# Designing a minibinder against a MORN repeat protein

The target is a MORN repeat variant from Pseudobacteriovorax antillogorgiicola.

Target sequence: MGNRALSFVSWLALSTNLLGAVNGAKQTRNGYYLQPPLQLREAREVRTKFYPSGEIYEWSVLQKGQVLKRRLYWENGQIMAAFQYSNGLKHGLQREWYDNGKLSGQSEFALGKEVGWHKQWDEAGNLYVNYLVRNGRAFGLQNTRQCSTKL

Starting binder: MSDLLDFFYLAPPPNKAGDELVVVTPSGYIVRFELDNGRDPAESRRRIRKILADPAQRAKLRKLLADVDD

Predicted structure:
């Protein structure tokens, strides 16, 4: 439970008012050993992975060890994918982009299962996959027959 | 004014990956940074530290942190 809501508001206030050290923290000669002044929010953590080049490759938010949202990036800095999760399973809107920043795909999931609309565009922006999933069945193809891989 | 991230670092985590740098934000979020250089954890942490010193990277990371609860 903790004070997530209060900590969120406090975080916003602190980030606007604090540009530096937090009281009660200790620094080592490496400058990285600090005791947090606030209760740790073990229910939520953020992970950032970098390419060897130093560009962001992946950014994710976890709740109680399970992913809630995940973003992937091309090495040129453009967003590659934005995924949402519930109970560790894809849930809600999932989006993907080409490395030129154009949307390449958009899908809807409910607890790991396809639902709603599923769309894919080529790099010119032409829609070539467009189907609606209802009760586990797919309907509607605008560009091609439904021979796409669901994998 | 600046694009500084209000990061505070915990001691490096005692894990076998070794390529992480862990910080705690003023709000109490744990933030883990990883960079796999294939060899030396100390070098991974040094590279991460250099990335975090870059104003452009800090600005991007700050935007991402604003989206944690969205």
């Amino acid at each position: 439970m903790g004070n997530r809501a209060l900590s969120f508001v406090s975080w916003l206030a602190l980030s606007t008012n604090l540009l530096g050290a937090v009281n009660g923290a200790k620094q080592t000669r490496n400058g990285y050993y600090l005791q947090p002044p606030l209760q740790l929010r073990e229910a939520r953590e953020v992970r950032t992975k970098f390419y060897p080049s130093g560009e962001i490759y992946e950014w994710s938010v976890l709740q109680k060890g399970q992913v809630l949202k995940r973003r992937l990036y091309w090495e040129n800095g453009q967003i590659m994918a934005a995924f949402q999760y519930s109970n560790g399973l894809k849930h809600g809107l999932q989006r993907e982009w080409y490395d030129n920043g154009k949307l390449s795909g958009q899908s809807e999931f409910a607890l790991g299962k396809e639902v709603g609309w599923h769309k894919q565009w080529d790099e010119a922006g032409n829609l070539y996959v467009n189907y609606l999933v209802r009760n586990g069945r797919a309907f509607g193809l605008q560009n091609t027959r439904q021979c796409s891989t669901k994998l | 004014m600046s694009d500084l991230l209000d990061f505070f670092y915990l001691a490096p985590p005692p894990n076998k990956a070794g390529d992480e740098l862990v910080v705690v934000t003023p709000s109490g979020y744990i933030v883990r940074f990883e960079l796999d250089n294939g060899r030396d954890p100390a070098e991974s942490r040094r590279r991460i530290r250099k990335i975090l010193a870059d104003p452009a990277q800090r600005a991007k990371l700050r935007k991402l942190l604003a989206d944690v609860d969205d």

Every structure here was computed, and every statement about binding was inferred from those models rather than measured.

## The helices and the loop after strand 2

The first design combined R49E and R62L, and it scored far below the starting binder, which remained the reference. Neither position, in the binder's second and third helices, held a steady target contact before or after. The binder shifted and its Tyr9 met the target's Trp11, but the contacts did not explain the drop.

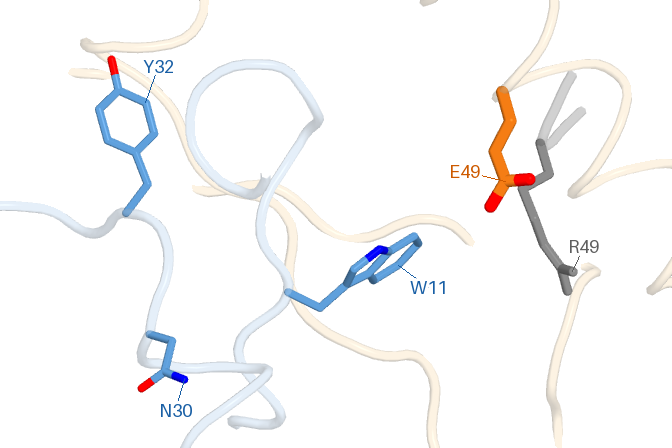
R49E with target Trp11, Asn30 and Tyr32; in the close-ups, the old side chain is gray, the new one orange and the target's residues blue. Dashes in these pictures mark polar contacts in a single prediction; the description keeps to bonds found in a majority of the models.

D36L, in the loop after the binder's second strand, outperformed the reference in silico and replaced it. Asp36 had only grazed the target's Pro52. Leu36 lay against target Lys49, Tyr51 and Tyr57 and made a backbone hydrogen bond with Phe50, while the binder's Glu34 gained a salt bridge to Lys49. Tyrosine rings and the hydrocarbon stem of a lysine probably suited leucine better than a short, charged side chain.

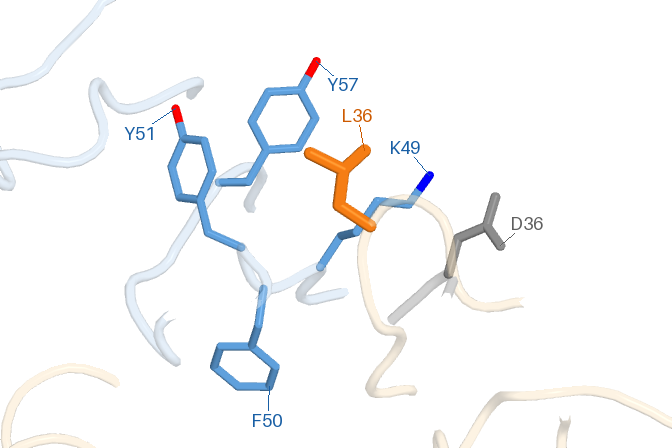
D36L with target Lys49, Phe50, Tyr51 and Tyr57, the old binder overlaid on the new pose.

Together, G28D, L35R and L36E were predicted to destabilize the complex severely. On the binder's second strand, Asp28 made only glancing contacts, and Arg35 lost the leucine's hold on target Phe50. Glu36 touched target Phe50 and Tyr51 but gave up Lys49, Tyr57 and the backbone hydrogen bond. The binder's Glu34 and Ile48 also lost interactions with Phe50. Placing charges beside this aromatic patch was a plausible cause, though no change was isolated.

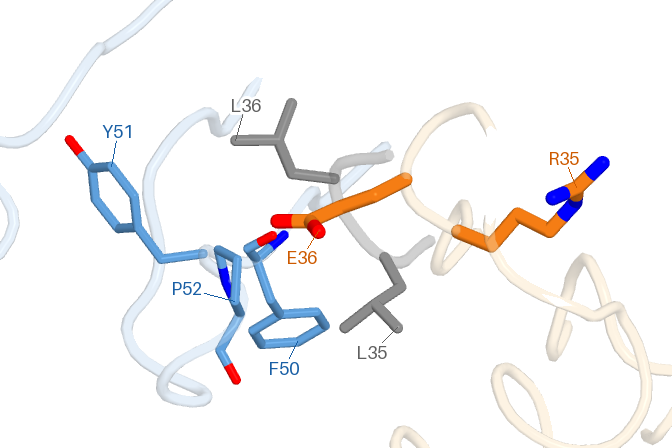
L36E and L35R with target Phe50, Tyr51 and Pro52, the old binder overlaid on the new pose.

L61K, in the third helix, was computed to be strongly unfavorable. Leu61 had nestled against target Thr48, Phe50 and Ile56. Lysine kept the last two but lost Thr48, and the binder's Val68 came away from target Trp59. The likely cost was burying a charge in a largely nonpolar spot.

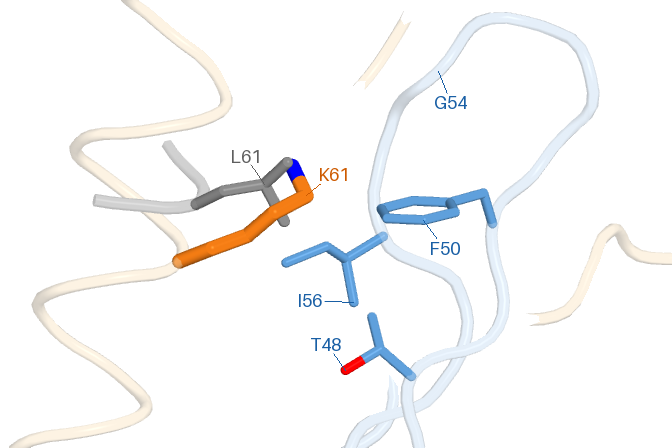
L61K with target Thr48, Phe50, Gly54 and Ile56.

## Strand 2 and the ends of the helices

A design carrying K16E and Y29R scored above the reference, and both changes were kept. Binder position 16, in a loop, had no lasting target contact in either form. On the second strand, Tyr29 had leaned against target Arg44, whereas Arg29 hydrogen-bonded to that residue's backbone. The new bond may have helped, although salt bridges to target Lys49 and Arg44 disappeared and the two changes were not tested separately.

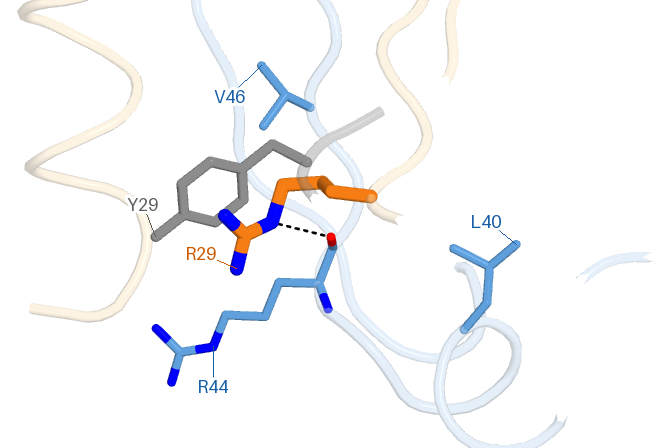
Y29R with target Leu40, Arg44 and Val46.

With D67E, near the end of the third helix, the design scored about level with the reference and was set aside. Like aspartate, Glu67 formed a salt bridge with target Arg71 and a hydrogen bond from its backbone to Lys69. Either acid appeared able to serve here.

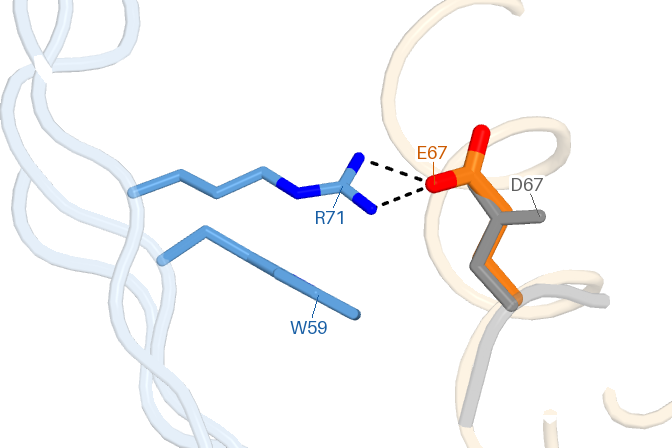
D67E with target Trp59 and Arg71.

F8V, L10E and I30R left predicted stability essentially unchanged and were not kept. In the binder's early loop, Val8 lost the phenylalanine's contacts with target Leu18 and Leu19, and Glu10 lost a faint one with Tyr33. Arg30 preserved the isoleucine's contact with target Glu45 and its backbone hydrogen bond with Val46. Backbone pairing does not require a particular side chain, which may explain the tolerance.

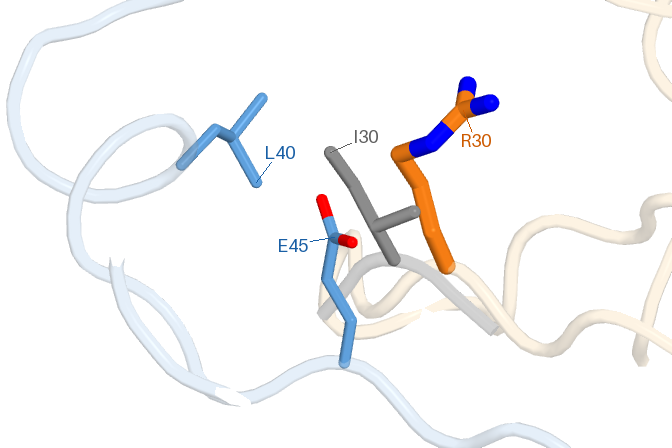
I30R with target Leu40 and Glu45.

The combination of F7I, L36I and L52F underperformed badly in silico. Binder position 7 stayed clear of the target, and Phe52, in the second helix, lost the leucine's light touch on target Phe50. Ile36 retained all of Leu36's partners and added target Pro52, so the contacts offered little explanation. Isoleucine's branching or phenylalanine's bulk might have strained the binder.

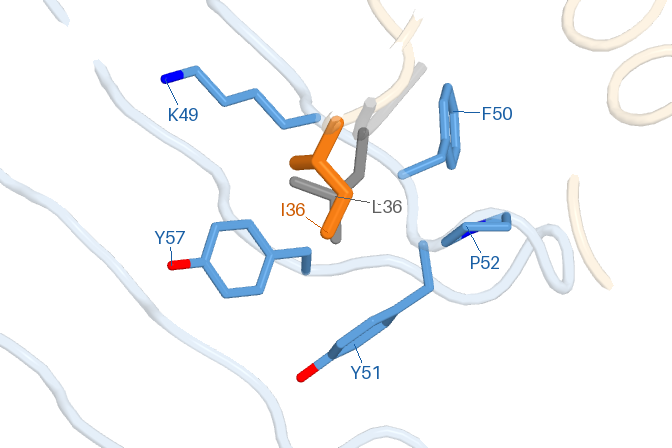
L36I with target Lys49, Phe50, Tyr51, Pro52 and Tyr57.

## The early loop and the middle of strand 2

Pairing F8V with P12G was computed to be roughly neutral, and the reference stood. Val8 only brushed target Leu18 and Leu19, where the phenylalanine had rested firmly. Binder position 12 had no steady partner as proline or glycine.

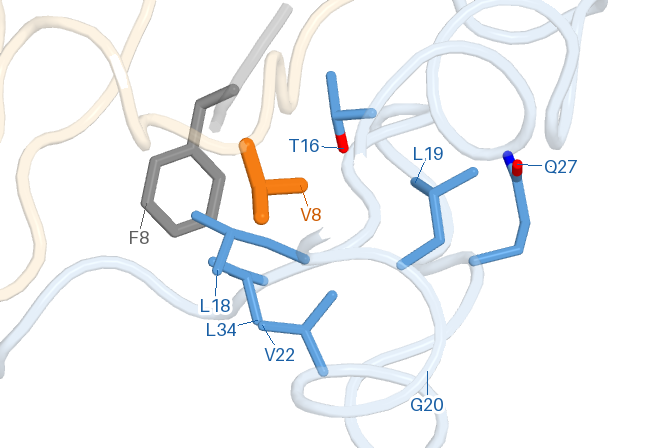
F8V with target residues including Leu18 and Leu19.

F8E alone also scored on a par with the reference and was not adopted. Glutamate abandoned target Leu18 and Leu19 altogether, suggesting that the binder's contact with those leucines contributed little.

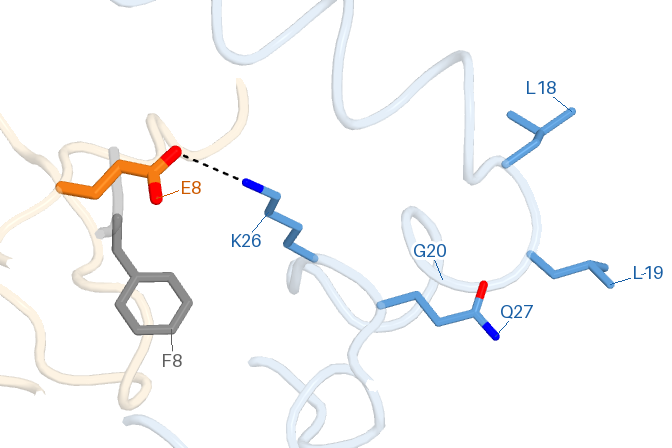
F8E with target Leu18, Leu19, Gly20, Lys26 and Gln27.

For D19N with I30R, predicted stability hardly moved, so neither was carried forward. Binder loop position 19 remained without a target partner. Arg30 kept the backbone bond to target Val46 and this time formed a salt bridge with Glu45. Exposed charge pairs compete with water, perhaps explaining the lack of a gain.

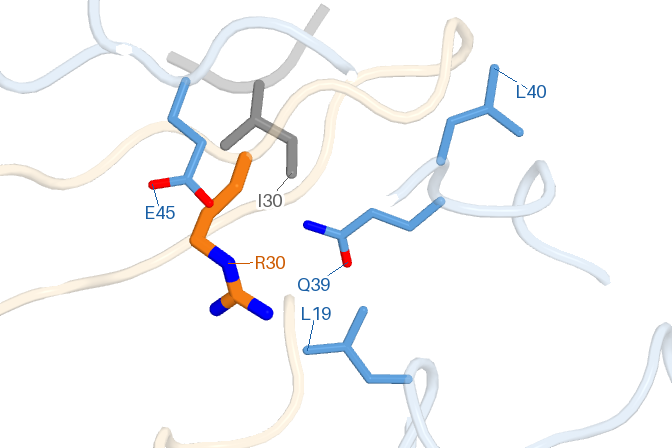
I30R with target Leu19, Gln39, Leu40 and Glu45.

V31A performed much like the reference in silico and was left behind. Val31, on the second strand, had sat against target Val46, which the smaller alanine scarcely reached. That side-chain contact seemed dispensable.

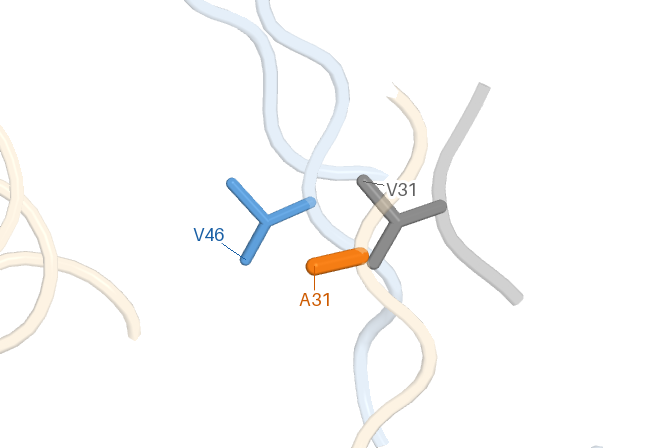
V31A with target Val46.

## Around the target's Phe50 and Arg44

F33L, Q57M and D67E together were predicted to stabilize the complex, giving a new reference. On the second strand, Leu33 kept the phenylalanine's contacts with target Thr48 and Phe50. In the third helix, Gln57 had skimmed target Gly54 and Glu55, whereas Met57 settled against Phe50 and Ile56. Glu67 kept its bonds to target Lys69 and Arg71.

The binder also repositioned: Val24 reached target Leu38 and Leu40, and Gly28 paired with the backbone of Arg41, while Val68 left Val46. Because D67E alone had been neutral, the other changes were likelier contributors. Methionine's flexible, nonpolar chain suited its new neighbors, but its effect could not be separated from that of F33L.

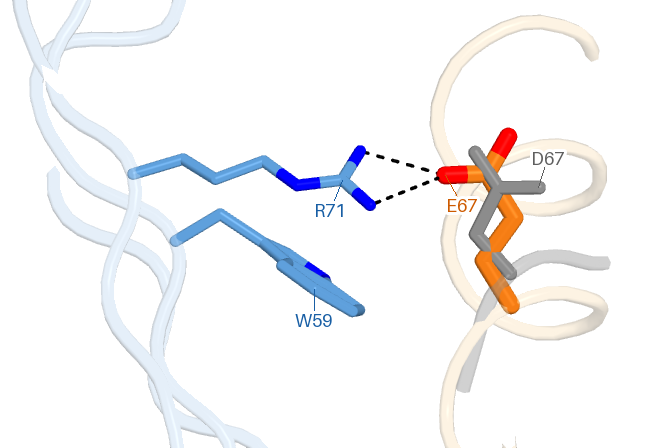
D67E with target Trp59 and Arg71.

A design with N15D, I30R and L35I scored about the same as this reference and did not replace it. Binder loop position 15 stayed off the target. Arg30 lost the isoleucine's contact with target Leu40 but held Glu45 and the backbone bond to Val46. Ile35 rested on target Pro52, where leucine had had only marginal contacts nearby. The binder's Arg32 lost its salt bridge to target Glu45, so gains and losses may have balanced.

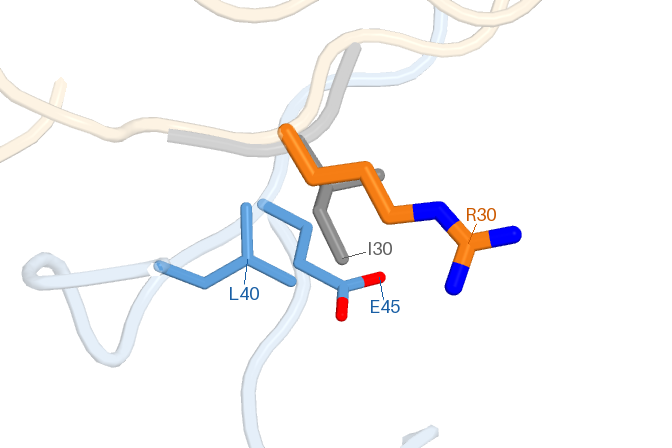
I30R with target Leu40 and Glu45.

E20R, E34G and L35A scored far below the reference. No reliable binding arrangement emerged, so new contacts could not be read. In the reference, the binder's Glu20 had no steady partner and Leu35 had only light contacts. Glu34, however, paired with the backbone of target Thr48 and Phe50, lay against Lys49 and formed a salt bridge with Arg47. Glycine would remove those side-chain interactions and could loosen the strand, making E34G a suspect, though an unproven one.

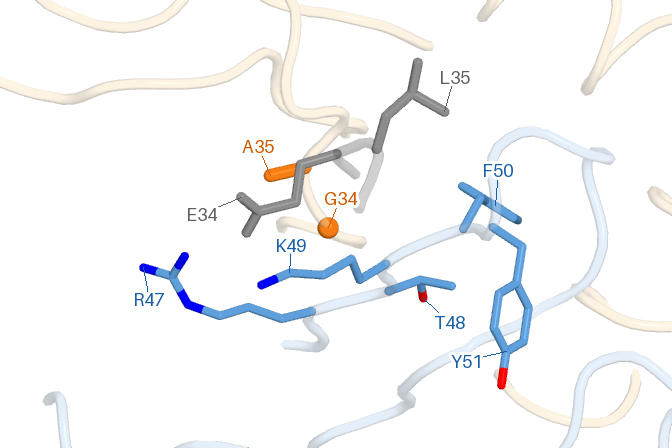
E34G and L35A with target Arg47 through Tyr51, the variant overlaid on the earlier design's pose.

The set F8M, I30V and V68I was computed to be unfavorable and was dropped. Phe8 had by then moved against target Pro36 and Leu38, and methionine lost both. Val30 kept target Leu40 and the Val46 backbone bond but lost Glu45. At the tip of the third helix, Val68 had touched target Arg44, Trp59 and Val61, with a backbone hydrogen bond to Arg44; Ile68 retained only Val61. Since positions 8 and 30 had tolerated other changes, a poor fit for the larger Ile68 was plausible but not established.

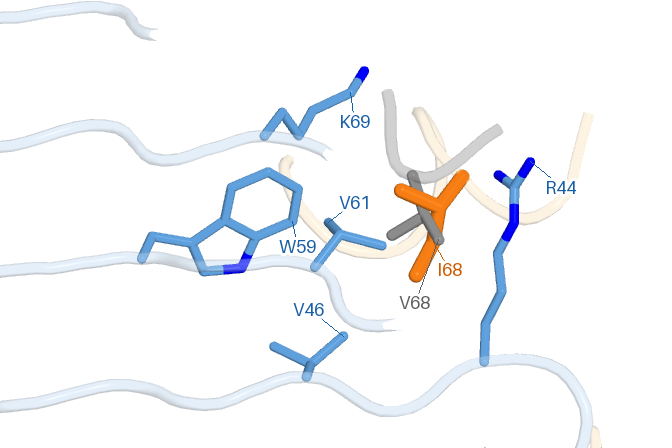
V68I with target Arg44, Val46, Trp59, Val61 and Lys69.

## Helix 1

D6R made no appreciable difference in silico, and the reference was retained. Neither side chain engaged the target from the binder's first helix. The binder's Asp70 lost a hydrogen bond to target Lys69 without evident cost.

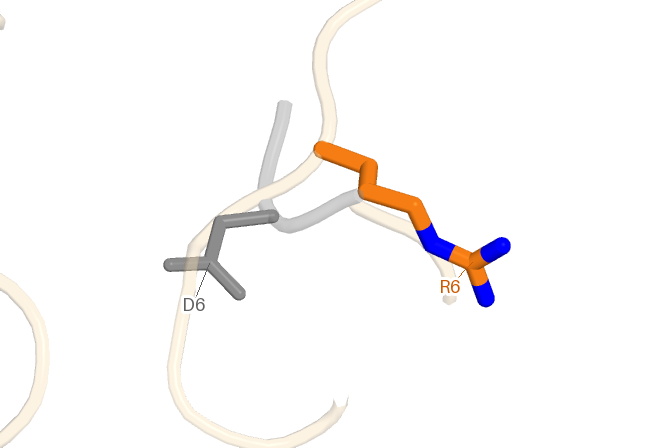
D6R, with the old binder overlaid on the new pose and no target residue close enough to draw.

## The whole interface

The best design carried K16E, Y29R, F33L, D36L, Q57M and D67E. It scored far above the starting binder, and its interface was predicted with confidence.

Final binder: MSDLLDFFYLAPPPNEAGDELVVVTPSGRIVRLELLNGRDPAESRRRIRKILADPAMRAKLRKLLAEVDD

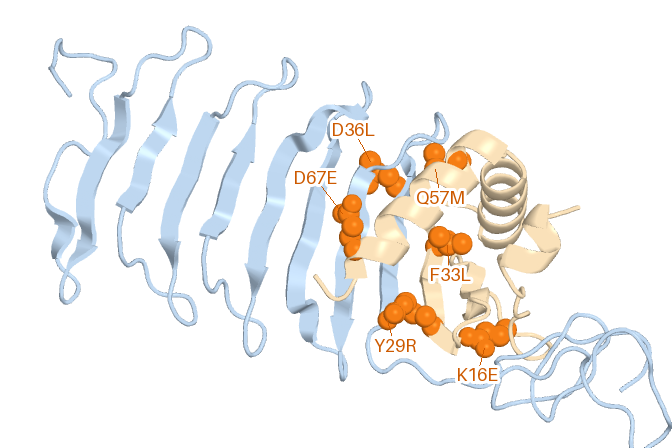
The final complex, with the target pale blue, the binder pale orange and side chains that differ from the start as orange spheres.

The predictions favored a binder whose second strand paired with the target's backbone, using positions 30, 32, 34 and 36 against target Val46, Thr48 and Phe50. Nonpolar side chains covered the neighboring surface: binder Leu36 against target Lys49, Tyr51 and Tyr57, Leu33 and Met57 around Phe50, and Leu64 and Val68 against Trp59. Single changes gave the clearest support to leucine at 36 over aspartate, and at 61 over lysine.

Complementary charges accompanied this packing in the best model. Binder Arg29 and Arg32 met target Glu42 and Glu45, Glu34 met Arg47, Lys60 met Glu55, and either acid at 67 could pair with Arg71. Binder positions 6, 8, 30 and 31 tolerated at least some substitutions.

The models argued against a charge at 61 or an acid at 36. More tentatively, since these came in combinations, they disfavored arginine at 35, glycine at 34 and extra bulk at 68. Even positions without target contacts called for care, as changing 49 and 62 together carried a large predicted penalty.